Engineer: A glutamate stands out near the end of the target's last helix, between an arginine-bearing turn and a short charged tail. The target is a transcriptional coactivator p15 (PC4) C-terminal domain-containing protein from unclassified Elusimicrobiota, and the binder is a nanobody.

The target sequence, possibly a single domain, is: MRKRIGDPLTIFMNATPVAKIAKTRLEEIRVSVLRNNKVDVRTYFHYPQEPEPKPTKKGLMLSFKYIPQILAAFGKLLKDEKYEFNLLLNETEKEQLKTYTGDYKGARLVHIRSFYRKEGVFQPGKGIAFPRGLLVPVIDALKRAEELKD

The starting nanobody is: QVQLVESVGGLVQPGDSLRLSCAASGPNFRTLLIAWFRQVPGKEREFVSHIYGKSMTKYADSVEGRFTISRDSAKRTVYLQMNTLAPEDTAAYYCAAVRPVGGLSTRAEDYTSWGQGTLVTVSS

Where do they meet?

Analyst: All structures and binding effects here are computed, not measured, and may be mistaken. Numbering runs sequentially along each chain, with no antibody scheme. That glutamate is the target's Glu147. The nanobody's CDR2 lies against it and neighbouring Lys143, Arg144 and Leu148. CDR1 reaches the tail at Asp150 and a strand at Thr16, while CDR3 meets Arg144 and the strand's Lys20. Each mutant is compared with the parent, the best design so far.

Engineer: Is binding enhanced by G53Y, in CDR2?

Analyst: No, it is predicted to be greatly diminished. The binder's Gly53 only grazes the target's Glu147 and Leu148, and with tyrosine there is no reliable docking. The loop may lack room for a side chain, or need glycine's backbone freedom.

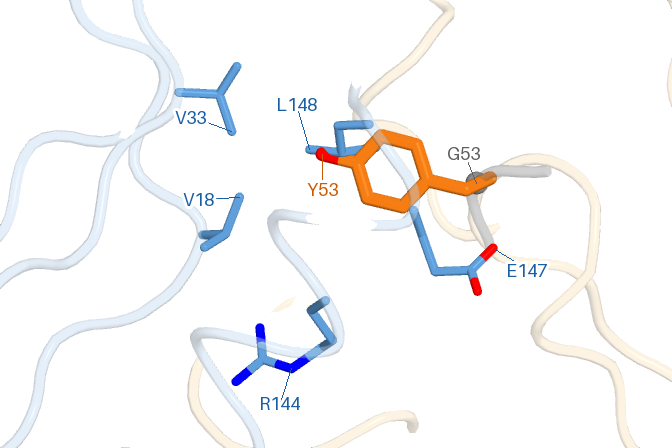
G53Y overlaid on the parent's pose near target Arg144, Glu147 and Leu148, with the old side chain gray, the new one orange and target residues blue. Here and below, any dashes link polar atoms that lie close in one sampled model; only those that persist from model to model count as bonds in the text.

Engineer: Would R30L, in CDR1, hurt how the binder sticks?

Analyst: Yes, it's predicted to hurt. The binder's Arg30 rests against the target's Leu148 and forms a salt bridge with Asp150. Leucine keeps the nonpolar contact but loses the charge pairing, which plausibly accounts for the drop.

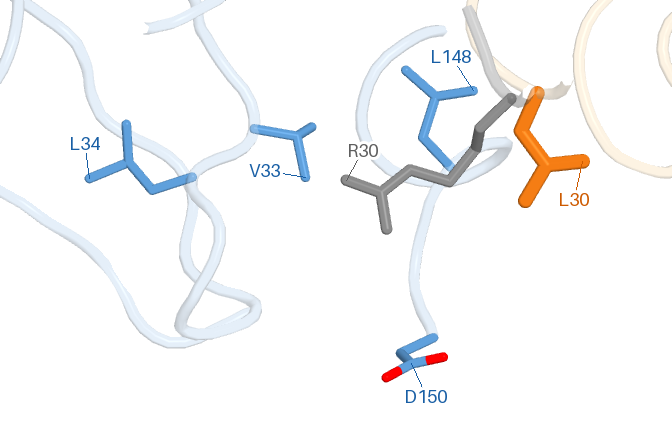
R30L beside target Leu148 and Asp150.

Engineer: Suppose I say R99I, in CDR3, would impair recognition. True?

Analyst: Not true; predicted recognition stays steady. The binder's Arg99 has no lasting target contact, and isoleucine just brushes the target's Pro17. A hydrogen bond to the target's Arg144 moves from the binder's Gly102 backbone to that of Pro100, apparently an even trade. The parent stays.

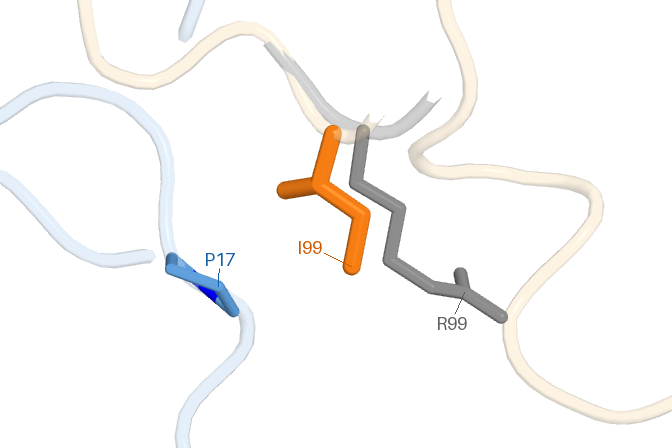
R99I beside target Pro17.

Engineer: Give a verdict on T31A, in CDR1: tighter, looser or the same?

Analyst: Tighter, by prediction. The binder's Thr31 sits against the target's Thr16, whereas alanine only skims Thr16 and Leu148. Next door, the binder's Arg30 gains a hydrogen bond to the backbone of the target's Lys149, so removing the threonine may let CDR1 settle better against the tail. This mutant becomes the parent.

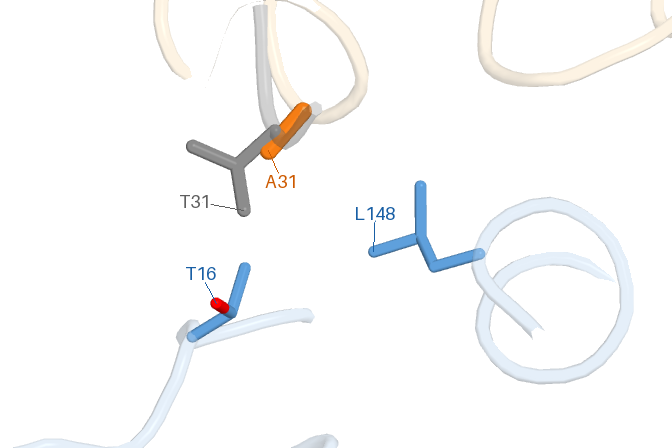
T31A with target Thr16 and Leu148.

Engineer: Does the binder do better with K54D/M56H, both in CDR2?

Analyst: No, it is expected to bind far worse, and no dependable complex emerges. In the parent, Lys54 hydrogen-bonds to the target's Glu147 and the Lys149 backbone, while Met56 lies across Lys143, Arg144 and Glu147. Aspartate may be repelled by Glu147, and histidine may fit less well than flexible methionine, but their effects can't be separated.

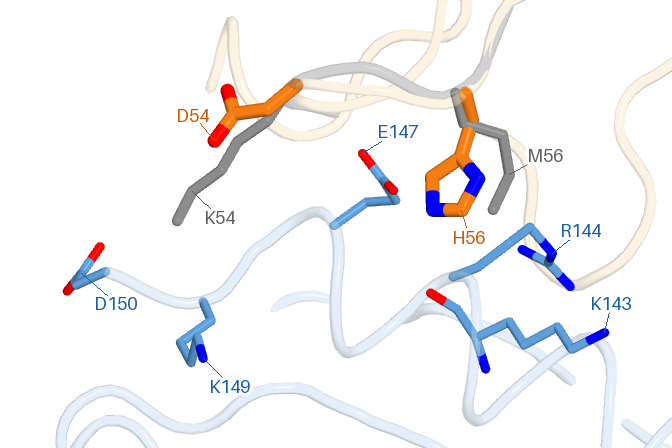
K54D/M56H overlaid on the parent's pose near target Lys143, Arg144, Glu147 and Lys149.

Engineer: Would a Y52I mutant, again in CDR2, lose its grip?

Analyst: Yes, its predicted grip loosens drastically. The binder's Tyr52 spreads its ring over the target's Arg144, Glu147 and Leu148, and the isoleucine mutant finds no convincing position. A short, branched side chain probably cannot cover that surface, even though it is hydrophobic.

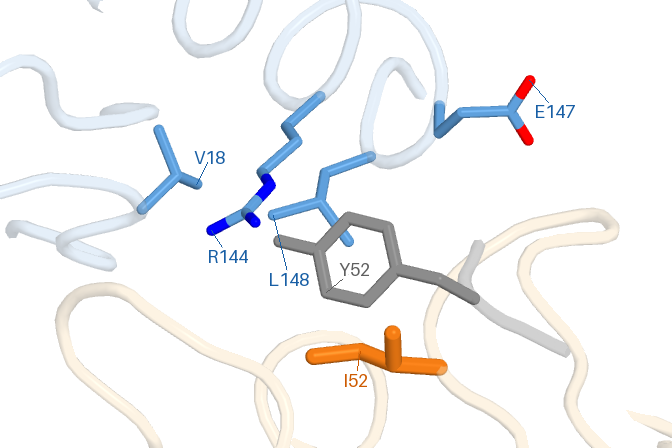
Y52I with target Val18, Arg144, Glu147 and Leu148.

Engineer: Is binding enhanced by Y52E?

Analyst: No, it is sharply diminished in the prediction, with no trustworthy arrangement. Glutamate could in principle pair with the target's Arg144, but it gives up the ring's contacts and would bring a negative charge close to Glu147 and nonpolar Leu148.

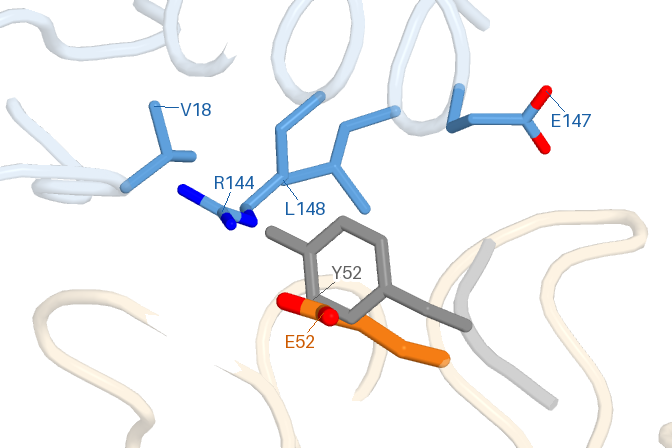
Y52E with target Val18, Arg144, Glu147 and Leu148.

Engineer: Would R30I/V101I, in CDR1 and CDR3, hurt binding?

Analyst: No, likely no real effect in the model. The binder's Ile30 still meets the target's Leu148, but loses the Asp150 salt bridge and the hydrogen bonds to the tail's backbone. Ile101 gives up valine's backbone pairing with the target's Lys20 while contacting Pro17, Ala19 and Lys20, and the binder's Ala31 moves closer to Leu148. Added nonpolar contact may offset the polar losses. Neither substitution is kept.

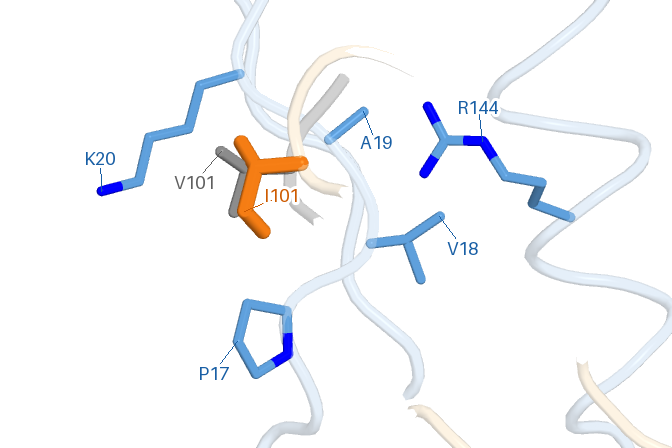
V101I with target Pro17, Val18, Ala19 and Lys20.

Engineer: I claim that Y52D/K54Y would impair recognition. True?

Analyst: True, predicted recognition is severely impaired, and the binder has no well-defined placement. The mutant removes the ring that covers the target's Arg144, Glu147 and Leu148, and also the lysine that bonds to Glu147 and Lys149. Given the other results at position 52, aspartate could be enough, so this says little about Tyr54.

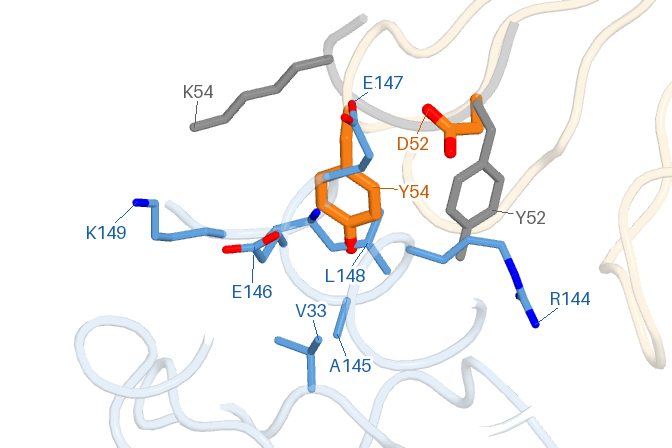
Y52D/K54Y overlaid on the parent's pose near target Arg144, Glu147, Leu148 and Lys149.

Engineer: What is the verdict on R30T/K54L?

Analyst: Much looser, as modelled, with no credible docking. The binder's Arg30 and Lys54 both hold the target's end, from Glu147 through Asp150. Threonine is short and leucine has no polar tip, so losing both long, positive side chains may release that stretch. Neither substitution can be blamed alone.

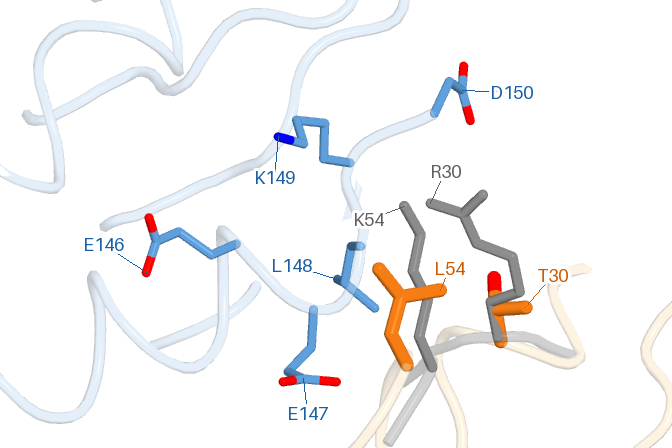
R30T/K54L overlaid on the parent's pose near target Glu147, Leu148, Lys149 and Asp150.

Engineer: Does the binder bind better with Y52F?

Analyst: Yes, better in the prediction. Phenylalanine keeps the ring against the target's Arg144, Glu147 and Leu148, which suggests the hydroxyl is unnecessary and perhaps costly to bury. Toward the strand, the binder's Asn28 gains a hydrogen bond to Thr16, and its Val101 gains contact with Pro17 and Val18. That seems to outweigh the lost hydrogen bonds from the binder's Arg30 to Lys149, from Gly102 to Arg144, and between the Lys54 and Glu147 backbones. The parent now carries T31A/Y52F.

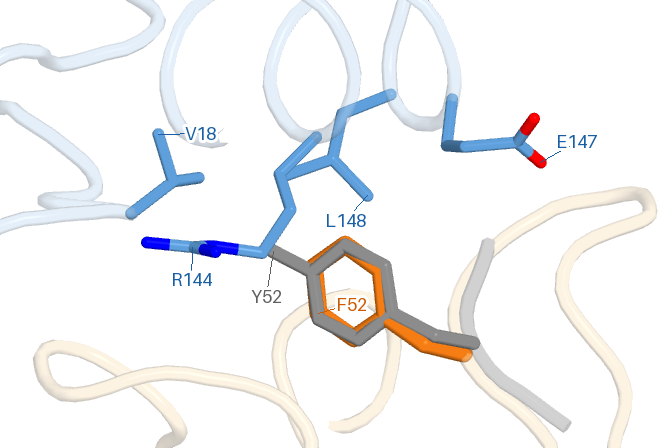
Y52F with target Val18, Arg144, Glu147 and Leu148.

Engineer: Would V98Y/G102Y, both in CDR3, cost the binder its grip?

Analyst: No, its grip is predicted to tighten. Neither binder position holds a steady target contact in the parent. Tyr102 now leans on the target's Lys20, whose long aliphatic stem suits a ring, while Tyr98 makes no lasting contact. The new contact is a plausible cause, but Tyr98 might help by shaping the loop. Both pass into the parent.

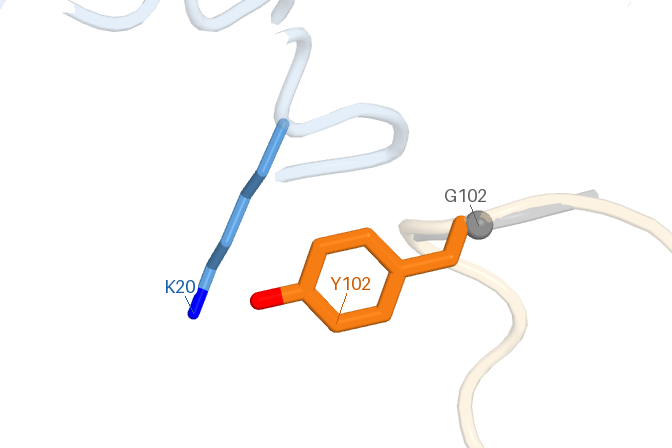
G102Y beside target Lys20.

Engineer: Is binding enhanced by G53D?

Analyst: No, computed binding is greatly diminished, and the complex becomes uncertain. Aspartate adds a negative charge where the binder's glycine skims the target's Glu147 and Leu148. Since neutral tyrosine also fares badly, crowding or backbone strain is the simpler shared explanation.

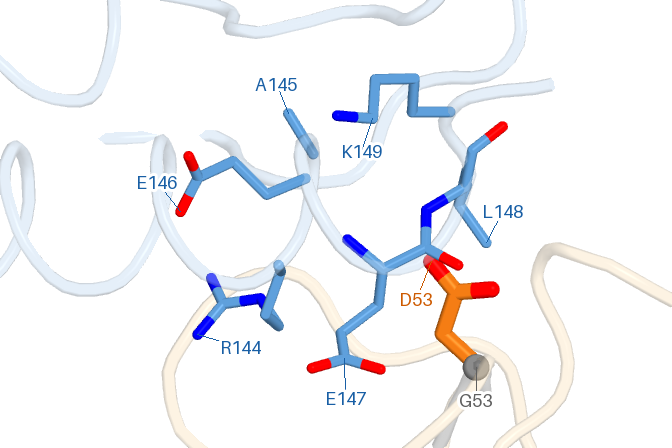
G53D overlaid on the parent's pose near target Arg144, Glu147 and Leu148.

Engineer: Would Y102R hurt?

Analyst: No, the prediction shows no real effect. The binder trades the ring's contact with the target's Lys20 for a hydrogen bond to that residue's backbone. The position appears to accept either way of engaging the strand, and the parent keeps tyrosine.

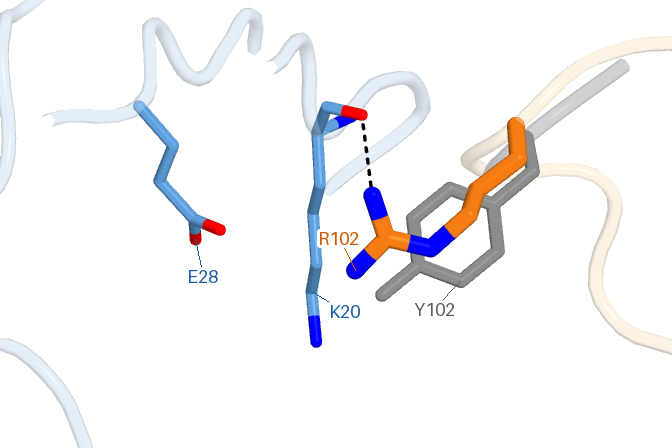
Y102R with target Lys20 and Glu28.

Engineer: True or not: F52D would impair recognition?

Analyst: True, recognition is expected to suffer badly, with no reliable fit to the target. Small, charged aspartate can hardly replace the binder's ring over the target's Arg144, Glu147 and Leu148. Here it acts alone, which strengthens the case for an aromatic residue.

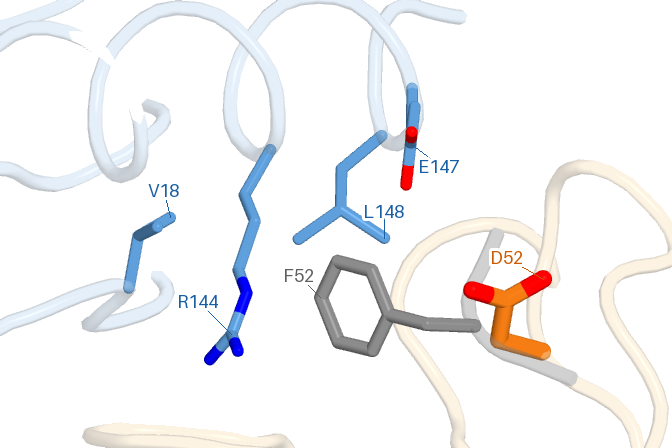
F52D with target Val18, Arg144, Glu147 and Leu148.

Engineer: Tighter, looser or the same with M56L?

Analyst: The same, as predicted. The binder's Leu56 retains methionine's contacts with the target's Arg144 and Glu147 but no longer reaches Lys143, so that extra reach seems dispensable. Met56 stays.

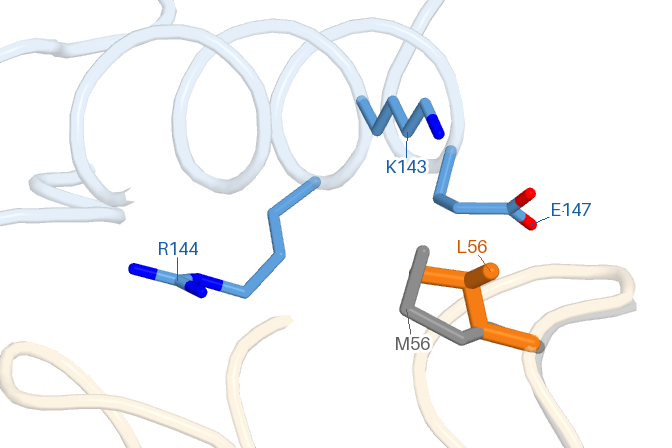
M56L with target Lys143, Arg144 and Glu147.

Engineer: Does the binder bind better with A31V/V101Y?

Analyst: No, predicted binding is about the same. The binder's Val31 grazes the target's Thr16 and Leu148, as alanine does. Tyr101 keeps Pro17, Lys20 and the backbone pairing with Lys20, but loses Val18 and Ala19. The binder's Arg99 gains a hydrogen bond to the Pro17 backbone, while its Arg30 loses the Asp150 salt bridge. These shifts may cancel, and the parent is unchanged.

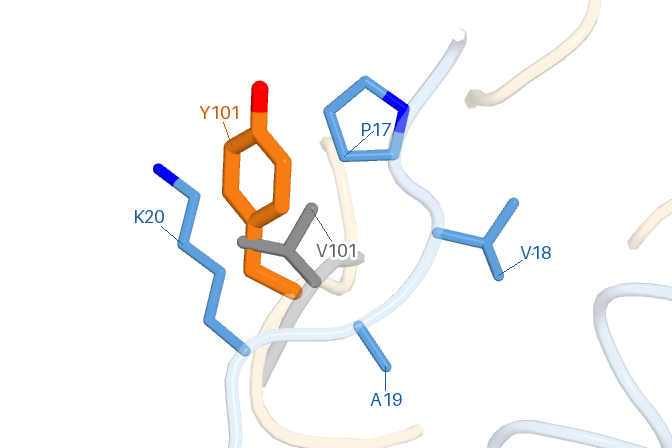
V101Y with target Pro17, Val18, Ala19 and Lys20.

Engineer: Would an R30V/V101E mutant lose grip?

Analyst: Yes, its modelled grip loosens. The binder's Val30 still touches the target's Leu148, but loses the hydrogen bond to its backbone and the Asp150 salt bridge. Glu101 keeps the backbone pairing and adds a salt bridge with the target's Lys20, yet drops Val18 and Ala19. The new charge pair apparently doesn't cover the losses, though either substitution could contribute.

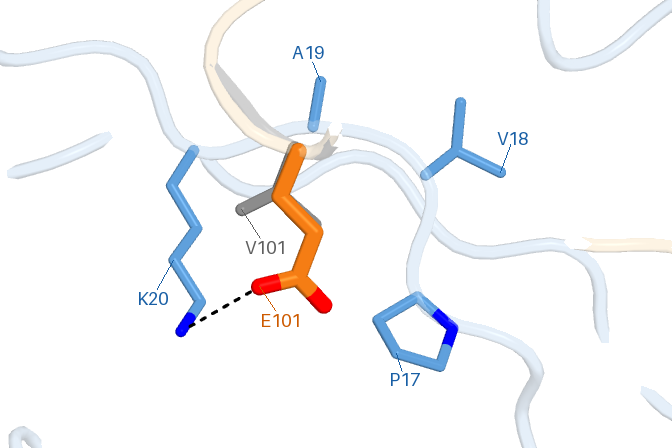
V101E with target Pro17, Val18, Ala19 and Lys20.

Engineer: Which design is best overall?

Analyst: The one carrying T31A/Y52F/V98Y/G102Y. It is predicted to bind far better than the starting nanobody, with a confidently modelled interface.

Its sequence is: QVQLVESVGGLVQPGDSLRLSCAASGPNFRALLIAWFRQVPGKEREFVSHIFGKSMTKYADSVEGRFTISRDSAKRTVYLQMNTLAPEDTAAYYCAAYRPVYGLSTRAEDYTSWGQGTLVTVSS

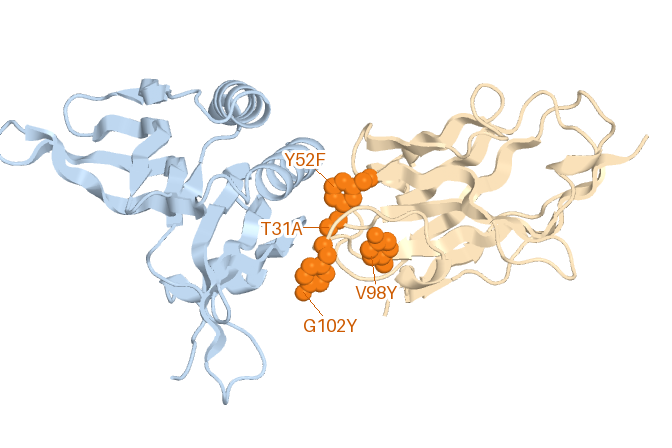
The whole final complex, with the target pale blue, the binder pale orange and the side chains that differ from the start as orange spheres.

Engineer: What does this target want from a binder?

Analyst: The predictions favor an aromatic ring at binder position 52, phenylalanine over tyrosine, covering the target's Arg144, Glu147 and Leu148. Beside it they favor Gly53, with Lys54 and Ser55 hydrogen-bonding to Glu147, although lysine is never replaced alone and serine is never varied. Methionine or leucine serves at 56.

In CDR1, they favor Arg30 reaching the target's Asp150, alanine over threonine at 31, and a retained Asn28 against Thr16. CDR3 looks more forgiving. Val101 lies along the target's strand from Pro17 to Lys20, with isoleucine or tyrosine tolerated in combined mutants. Tyrosine or arginine at 102 engages Lys20, in designs that also carry Tyr98.

They argue against aliphatic or acidic residues at 52, bulk or charge at 53, and giving up Arg30 without compensation. Every mutant with a new acidic residue in CDR2 fares far worse in the predictions, despite the target's nearby Lys143 and Arg144.